# Mutational analysis of a minibinder against a URI-domain protein

The target was a putative endonuclease containing a URI domain, from Bacteroidota.

Target sequence: MAELVDLSADRQARFKLLTMITVYAISNLKTNYIYVGMTSNLKERINRHNSGRERTTKPYLPFELIFSEVCNDRKEGRIKEKYWKSGIGKEKLKALRDSTK

Starting binder sequence: DDEEFLNEQQKRYISGLQLADYYLSQNTPRGRRRARRALRRIRRVFREMAGSPYISPDDAEILAALRRAARRHERQLRRQEAQ

The predicted pose of the binder on its target:
């Protein structure tokens, strides 16, 4: 995540780059399986899923990233993660995945 | 709420940059297609932020940095398309 946006120290504090939390969704390419997670390092976490290093998702690899949402902090991240894990949230994620064609 | 609007737009913008960055890192035609779509959405978010009456002169540095980040990703996309 480092270097995504380069700001002065004062603007970084206002922009909250130092505490970025990302809620993300990955989808198995062959089925309707969707996994929602939260991380401070999106690229590393997705690589772990696709290398089979995440026990819960390993049976369903390979994955593509279909959604990510930056949050102000872990508290907001937990709230957003819970929403996207819900049935309604996953229905919206499936629709988003399908609209990328 | 003005502050809420700008905060939400900034988050949408950064989220789009994350997607574009990830998709470009795949270095595949599918990744390039998805990155292009993400970057198109980012351009709309930028126009909404830049056109807001709530943008102060102090916010201009933030907007310039956001624009520079998107342009870096656009250049990467073009380089991959030329290979």
């Amino acid at each position: 995540m480092a270097e995504l946006v380069d700001l002065s120290a004062d603007r970084q504090a206002r922009f909250k780059l130092l505490t970025m939390i990302t809620v993300y969704a990955i989808s198995n390419l062959k089925t309707n399986y969707i996994y929602v997670g939260m991380t401070s390092n999106l690229k590393e976490r997705i690589n772990r899923h696709n290398s089979g290093r995440e026990r819960t998702t390993k049976p369903y690899l390979p994955f593509e990233l279909i959604f990510s949402e930056v949050c102000n902090d872990r508290k907001e991240g937990r709230i957003k993660e819970k929403y996207w894990k819900s049935g309604i949230g996953k229905e919206k994620l499936k629709a988003l995945r399908d609209s990328t064609k | 709420d003005d502050e809420e609007f700008l905060n939400e737009q900034q988050k949408r913008y950064i989220s789009g940059l994350q997607l574009a960055d990830y998709y470009l890192s795949q270095n595949t035609p599918r990744g390039r297609r998805r990155a292009r779509r993400a970057l198109r959405r980012i351009r709309r978010v930028f126009r909404e932020m830049a056109g807001s009456p709530y943008i102060s002169p102090d916010d201009a540095e933030i907007l310039a940095a956001l624009r520079r980040a998107a342009r870096r990703h656009e250049r990467q996309l073009r380089r991959q398309e030329a290979q």

All structures and binding effects described here were computed, and none was measured.

## Helix 3 and the middle of helix 1

The first mutant, A65F/L66K, altered binder helix 3, where A65 lay against target L7 and L66 against target V5. Predicted binding was essentially unchanged, and the starting sequence remained the working design. The binder shifted, leaving F65 without a stable partner and K66 only grazing target E3 and D6. Neither original contact therefore appeared essential.

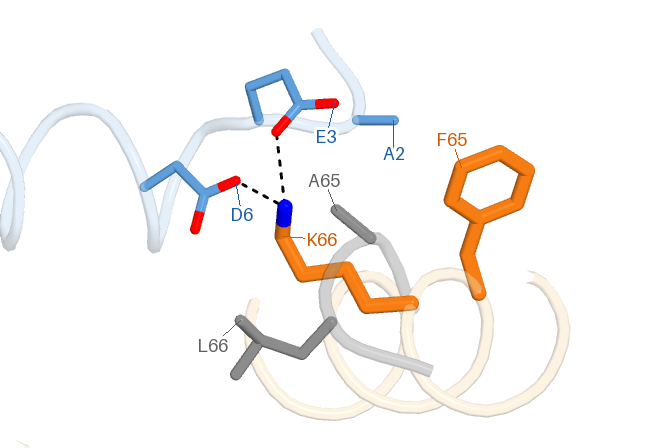
A65F/L66K near target A2, E3 and D6, with the old binder overlaid on the new pose, old side chains in gray, new ones in orange and target residues in blue. In every panel, a dashed line is a polar contact in that particular model; a bond that most other predictions lack is treated as absent in the text.

Y22A removed a ring from helix 1 that had rested on target I46 and L65. The mutation was predicted to be deleterious and was discarded. Alanine still reached target L65 but not I46, suggesting that a larger side chain was needed to cover this hydrophobic patch.

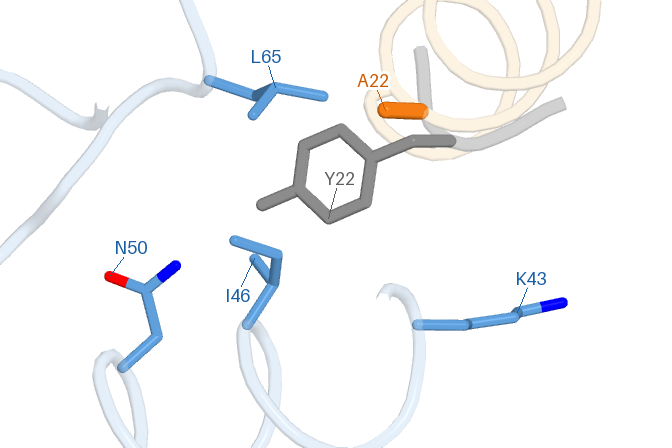
Y22A beside target K43, I46, N50 and L65.

In helix 3, I62V shortened a side chain that contacted target R14 and F15. It was neutral in the prediction and was not kept. Valine held on to target F15 alone, so the contact with target R14 seemed dispensable.

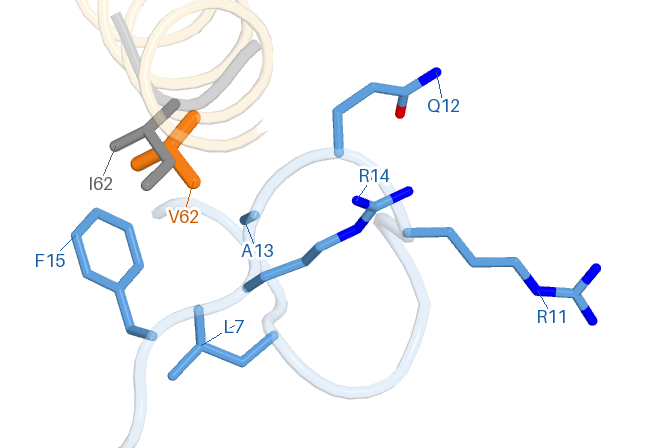
I62V with target L7 and the stretch from R11 to F15.

S15P/Q18N changed two polar residues of helix 1. Binder S15 had hydrogen-bonded to the backbone of target V70, while Q18 lay among target M1, T22 and L42 and hydrogen-bonded to that threonine. Predicted binding was greatly reduced, and the pair was rejected. The binder could no longer be placed reliably. Proline may have distorted the helix, or the shorter asparagine may have fallen short of target T22, but the effects could not be separated.

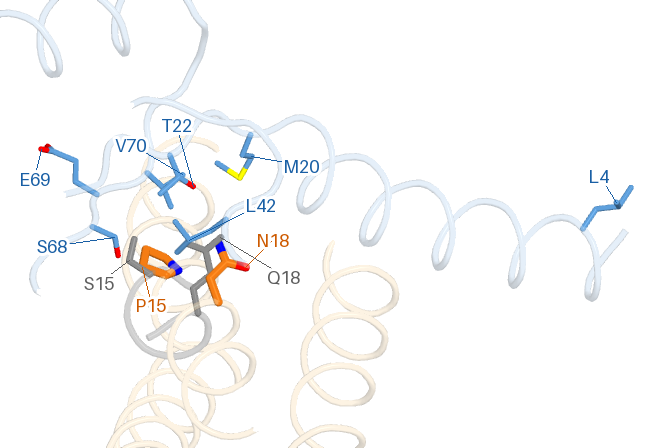
S15P/Q18N near target T22, L42, S68 and V70.

L66F put an aromatic ring in place of the helix 3 leucine touching target V5. This left predicted binding about the same, and leucine was retained. The ring found no lasting contact, which again suggested that position 66 contributed little.

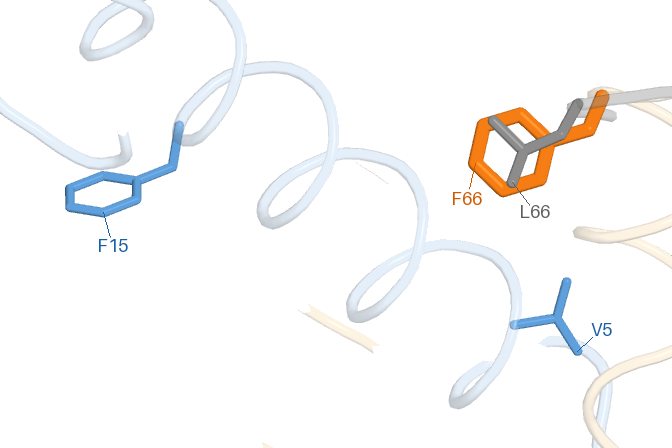
L66F with target V5 and F15.

## Helix 2 and the surface facing the target's N-terminal region

G51A added a methyl group in helix 2, at a position with no persistent target contact. Predicted binding improved, and the mutant became the working design. Alanine did not engage the target either, so contacts did not explain the gain. Its greater helix propensity may have stabilized the binder's own fold.

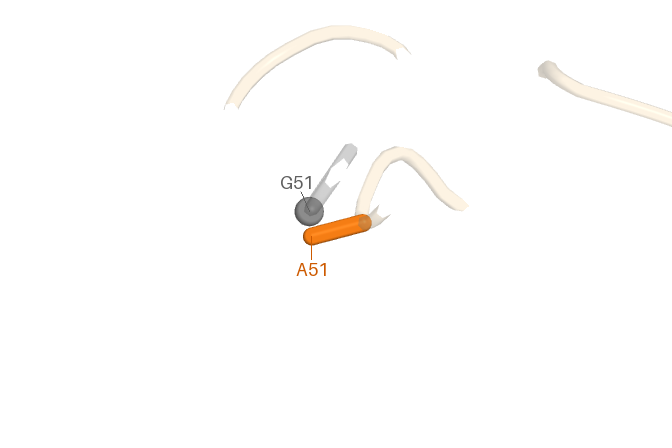
G51A, with no target residue near enough to be drawn.

H73F replaced a helix 3 histidine that only brushed target L4. The mutant came out ahead in the prediction and was carried forward with G51A. Phenylalanine packed against target L4, plausibly because a nonpolar ring suited leucine better than the polar imidazole had. The pose also moved: binder Q10 exchanged its contact with target F15 for a hydrogen bond to target K16, and binder S15 lost its bond to target V70.

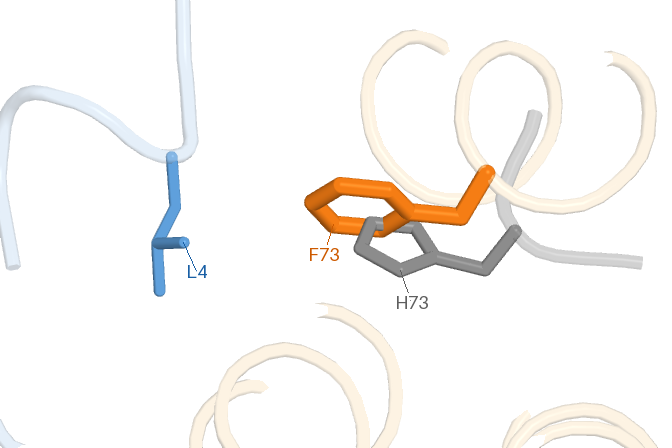
H73F next to target L4.

In this pose, binder I62 rested on target A13, and I62F enlarged it. The mutation was predicted to be strongly deleterious and was dropped. The ring touched target Q12, A13 and K16, but the binder shifted and its Q18 parted from target M1. Since valine had been tolerated earlier, the site probably accepted a smaller side chain more readily than a bulkier one, even one making additional contacts.

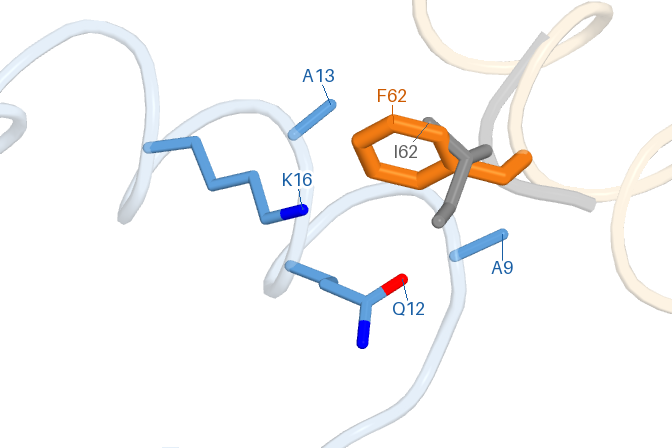
I62F among target A9, Q12, A13 and K16, with the old binder overlaid on the new pose.

Y22F/A69L removed the hydroxyl from binder Y22, then lying on target K43, I46 and L65, and enlarged A69 in helix 3, which skimmed target L4 and V5. Together the mutations were predicted to be neutral, and neither was adopted. In a shifted pose, F22 kept target I46 and L65, while L69 reached target A13 and R14. The hydroxyl seemed unnecessary, although compensation by L69 could not be excluded.

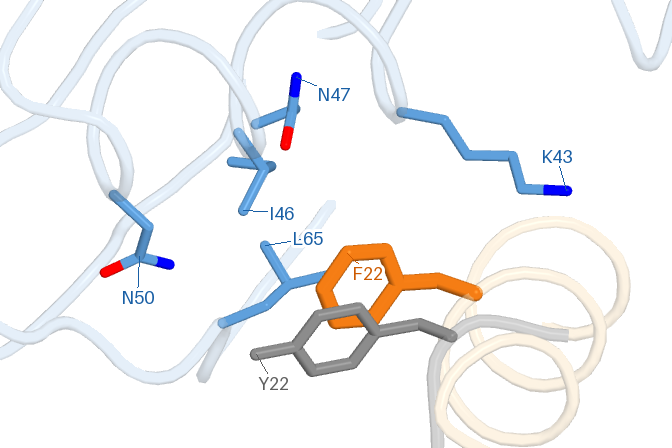
Y22F beside target K43, I46, N47 and L65.

## Helix 1 near target L4 and E76

L17P introduced proline into helix 1 at a leucine in marginal contact with target L4 and V5. It came out far behind in the prediction and was set aside. No dependable model of the complex emerged. Because leucine had touched so little, the likelier cause was disruption of the helix, as proline lacks the amide hydrogen needed for helical hydrogen bonding.

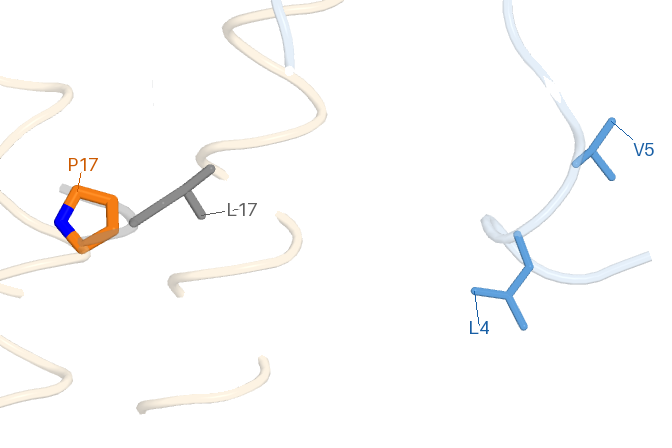
L17P near target L4 and V5.

K11F replaced a helix 1 lysine that ran along target V70, C71 and N72 and formed a salt bridge with target E76. Predicted binding was sharply reduced, so lysine stayed. The binder moved, and phenylalanine settled against target M20 and N72. This packing apparently could not make up for the lost charge pair.

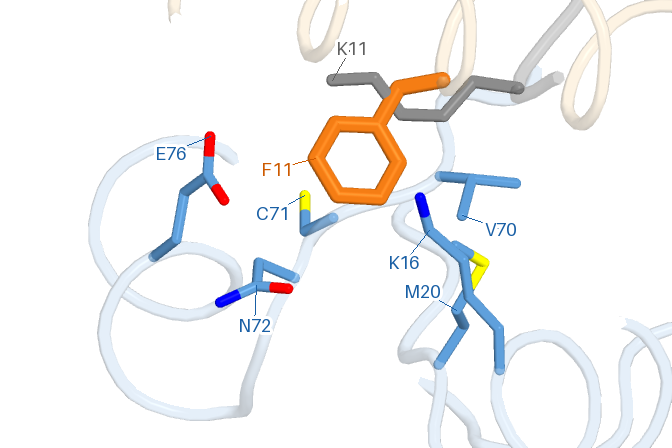
K11F with target M20, V70, C71, N72 and E76.

K11Q exchanged the same lysine, with its bridge to target E76, for a polar but uncharged residue. This too was predicted to be highly deleterious and was rejected. Glutamine touched target V70 and hydrogen-bonded to target N72 without a change of pose. Both replacements had lost the salt bridge, pointing to positive charge as the important property here.

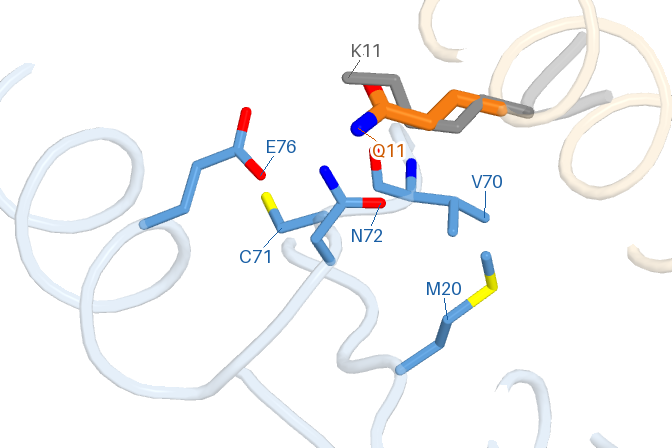
K11Q with target V70, C71, N72 and E76.

## The hydrophobic patches at target L7, L4 and I46

A65W placed tryptophan at the helix 3 alanine adjoining target L7. Predicted binding was reduced, and the working design stood. Tryptophan lay on target A13 instead, and the displaced binder lost hydrogen bonds from its N7 to target N72 and from its Q10 to target K16. Phenylalanine had been tolerated here alongside L66K, so the penalty may have reflected the larger indole or the pose adopted since then.

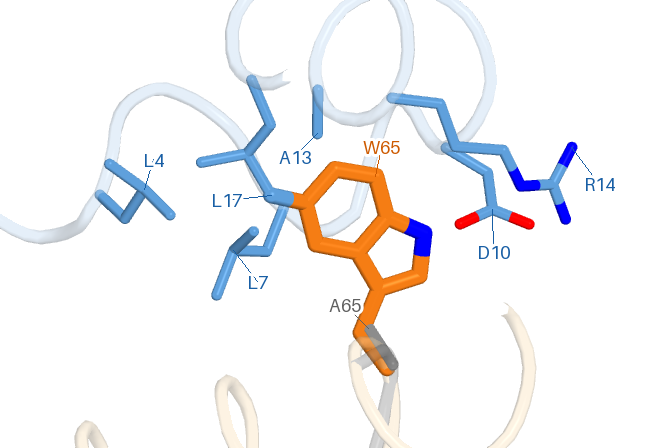
A65W near target L7, D10, A13 and R14, with the old binder overlaid on the new pose.

F73S substituted a small polar residue for the ring covering target L4. The mutant fell far behind in the prediction, and F73 was kept. Serine made no stable contact, and as the pose changed, binder D21 lost its salt bridge to target K43. Together with H73F, this suggested that hydrophobic packing on target L4 helped to position the whole binder.

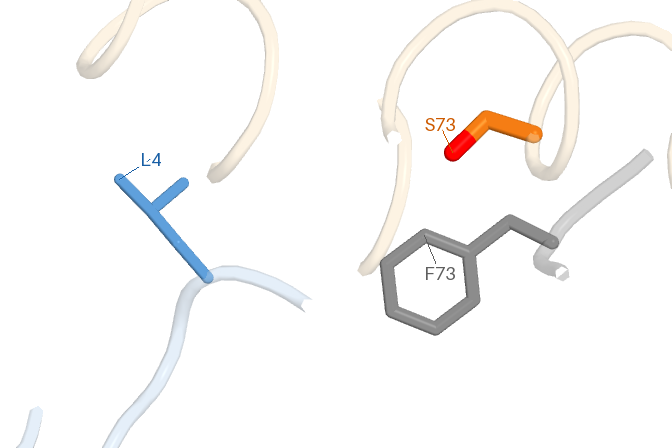
F73S next to target L4.

Y22W enlarged the helix 1 ring spanning target K43, I46 and L65. Predicted binding was unchanged, and tyrosine remained. Tryptophan contacted the same residues. Across the variants at this position, an aromatic surface appeared to matter more than the identity of the ring.

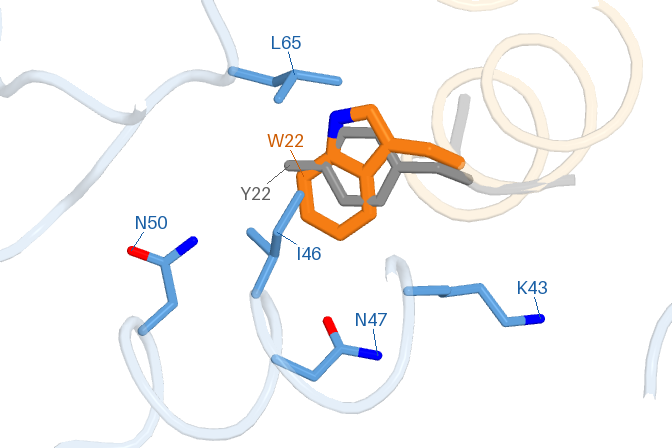
Y22W beside target K43, I46, N50 and L65.

## Charged contacts and the helix 1 face

Q10E placed a negative charge on the helix 1 residue that hydrogen-bonded to target K16. A large reduction in binding was predicted, and the mutation was not retained. Glutamate did form a salt bridge with target K16, but the binder shifted, separating its Q18 from target M1 and its I62 from target A13. The rearrangement, or the cost of desolvating a carboxylate, may have outweighed the new ion pair.

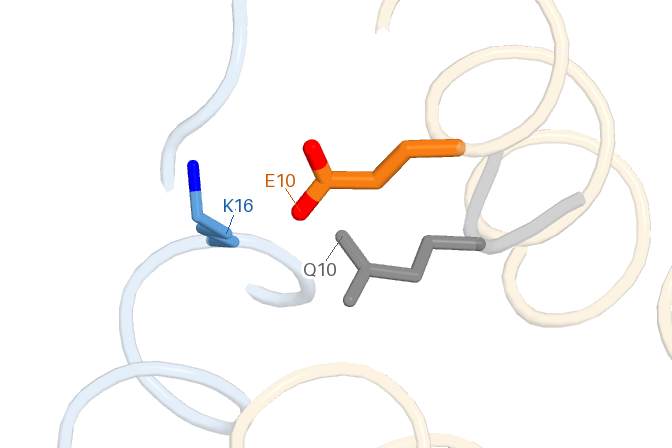
Q10E facing target K16.

L19Y/E61K combined a mutation in helix 1, where L19 scarcely reached target L65 and S68, with one in helix 3, where E61 sat against the likewise negative target D10. The pair was predicted to be beneficial, and both entered the working design. Y19 packed against target L65, and K61 formed a salt bridge with target D10. Binder S15 and Y23 also regained hydrogen bonds to the target backbone at V70 and L65, respectively. Turning repulsion into attraction and extending the packing were both plausible causes, but neither mutation was tested alone.

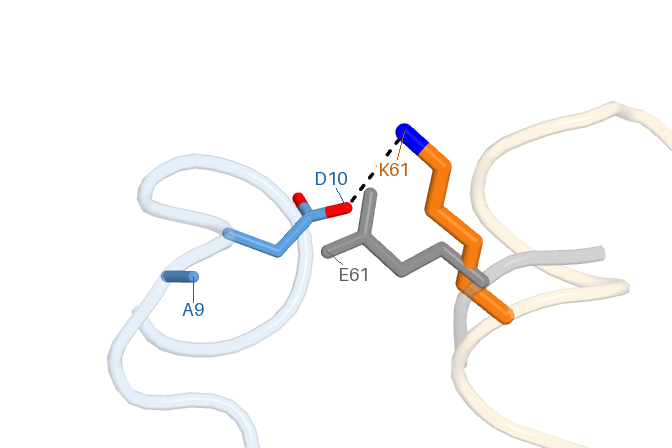
E61K near target A9 and D10.

I14N/Y19F replaced the helix 1 isoleucine lodged among target M1, M20 and V70, and removed the hydroxyl from Y19, which lay on target L65. Predicted binding was severely reduced, and the mutant was discarded. The models gave no trustworthy placement from which to read new contacts. A polar amide in a hydrophobic cluster seemed the likelier cause, although a contribution from Y19F remained possible.

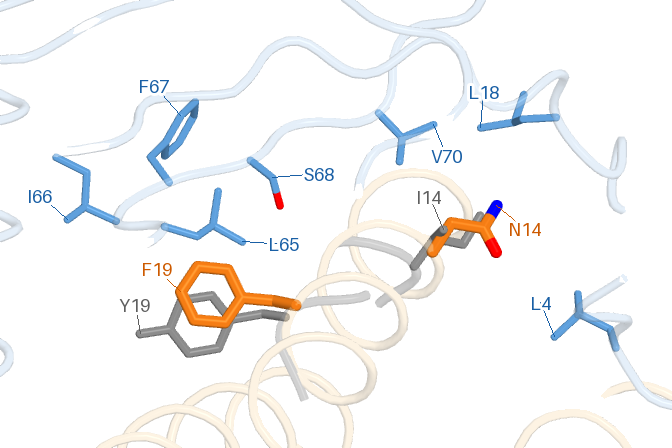
I14N/Y19F near target L4, L65, S68 and V70.

## The interface as a whole

The best design was G51A/H73F/L19Y/E61K. Its predicted binding was greatly improved over that of the starting binder, and its interface was modelled with confidence.

Final binder sequence: DDEEFLNEQQKRYISGLQYADYYLSQNTPRGRRRARRALRRIRRVFREMAASPYISPDDAKILAALRRAARRFERQLRRQEAQ

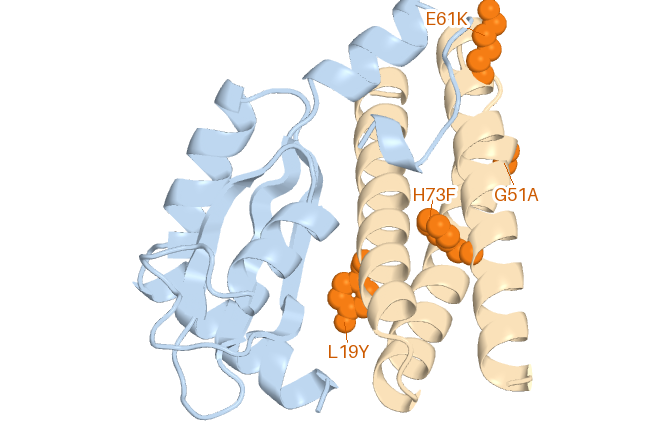
The final complex, with the target in pale blue, the binder in pale orange and side chains that differ from the start as orange spheres.

The predictions favored an interface built on binder helix 1 and supported by helix 3. In helix 1, they called for a positive side chain at position 11 opposite target E76, neutral glutamine at 10 beside target K16, and an aromatic ring at 22 over target I46 and L65. Hydrophobic I14 against target M1, M20 and V70 also appeared worth preserving, as did the hydrogen-bonding S15 and Q18, although that evidence came only from double mutants. The salt bridges from binder D21 to target K43, and from binder R30 and R34 to target E64, were present in the final model but were never tested directly.

In helix 3, the predictions favored phenylalanine at 73 against target L4 and compact aliphatic residues at 62 and 65, while position 66 was permissive. Lysine at 61 facing target D10 and tyrosine at 19 on target L65 were favored as a pair. Away from the interface, alanine was preferred to glycine at 51.

The changes to avoid, according to the models, were proline within helix 1, loss of the charge at 11, an acid at 10, small residues at 22 or 73, phenylalanine at 62, tryptophan at 65 and, probably, a polar residue at 14. A new local contact was not enough to improve predicted binding, and it often came with a shift that cost the binder contacts elsewhere.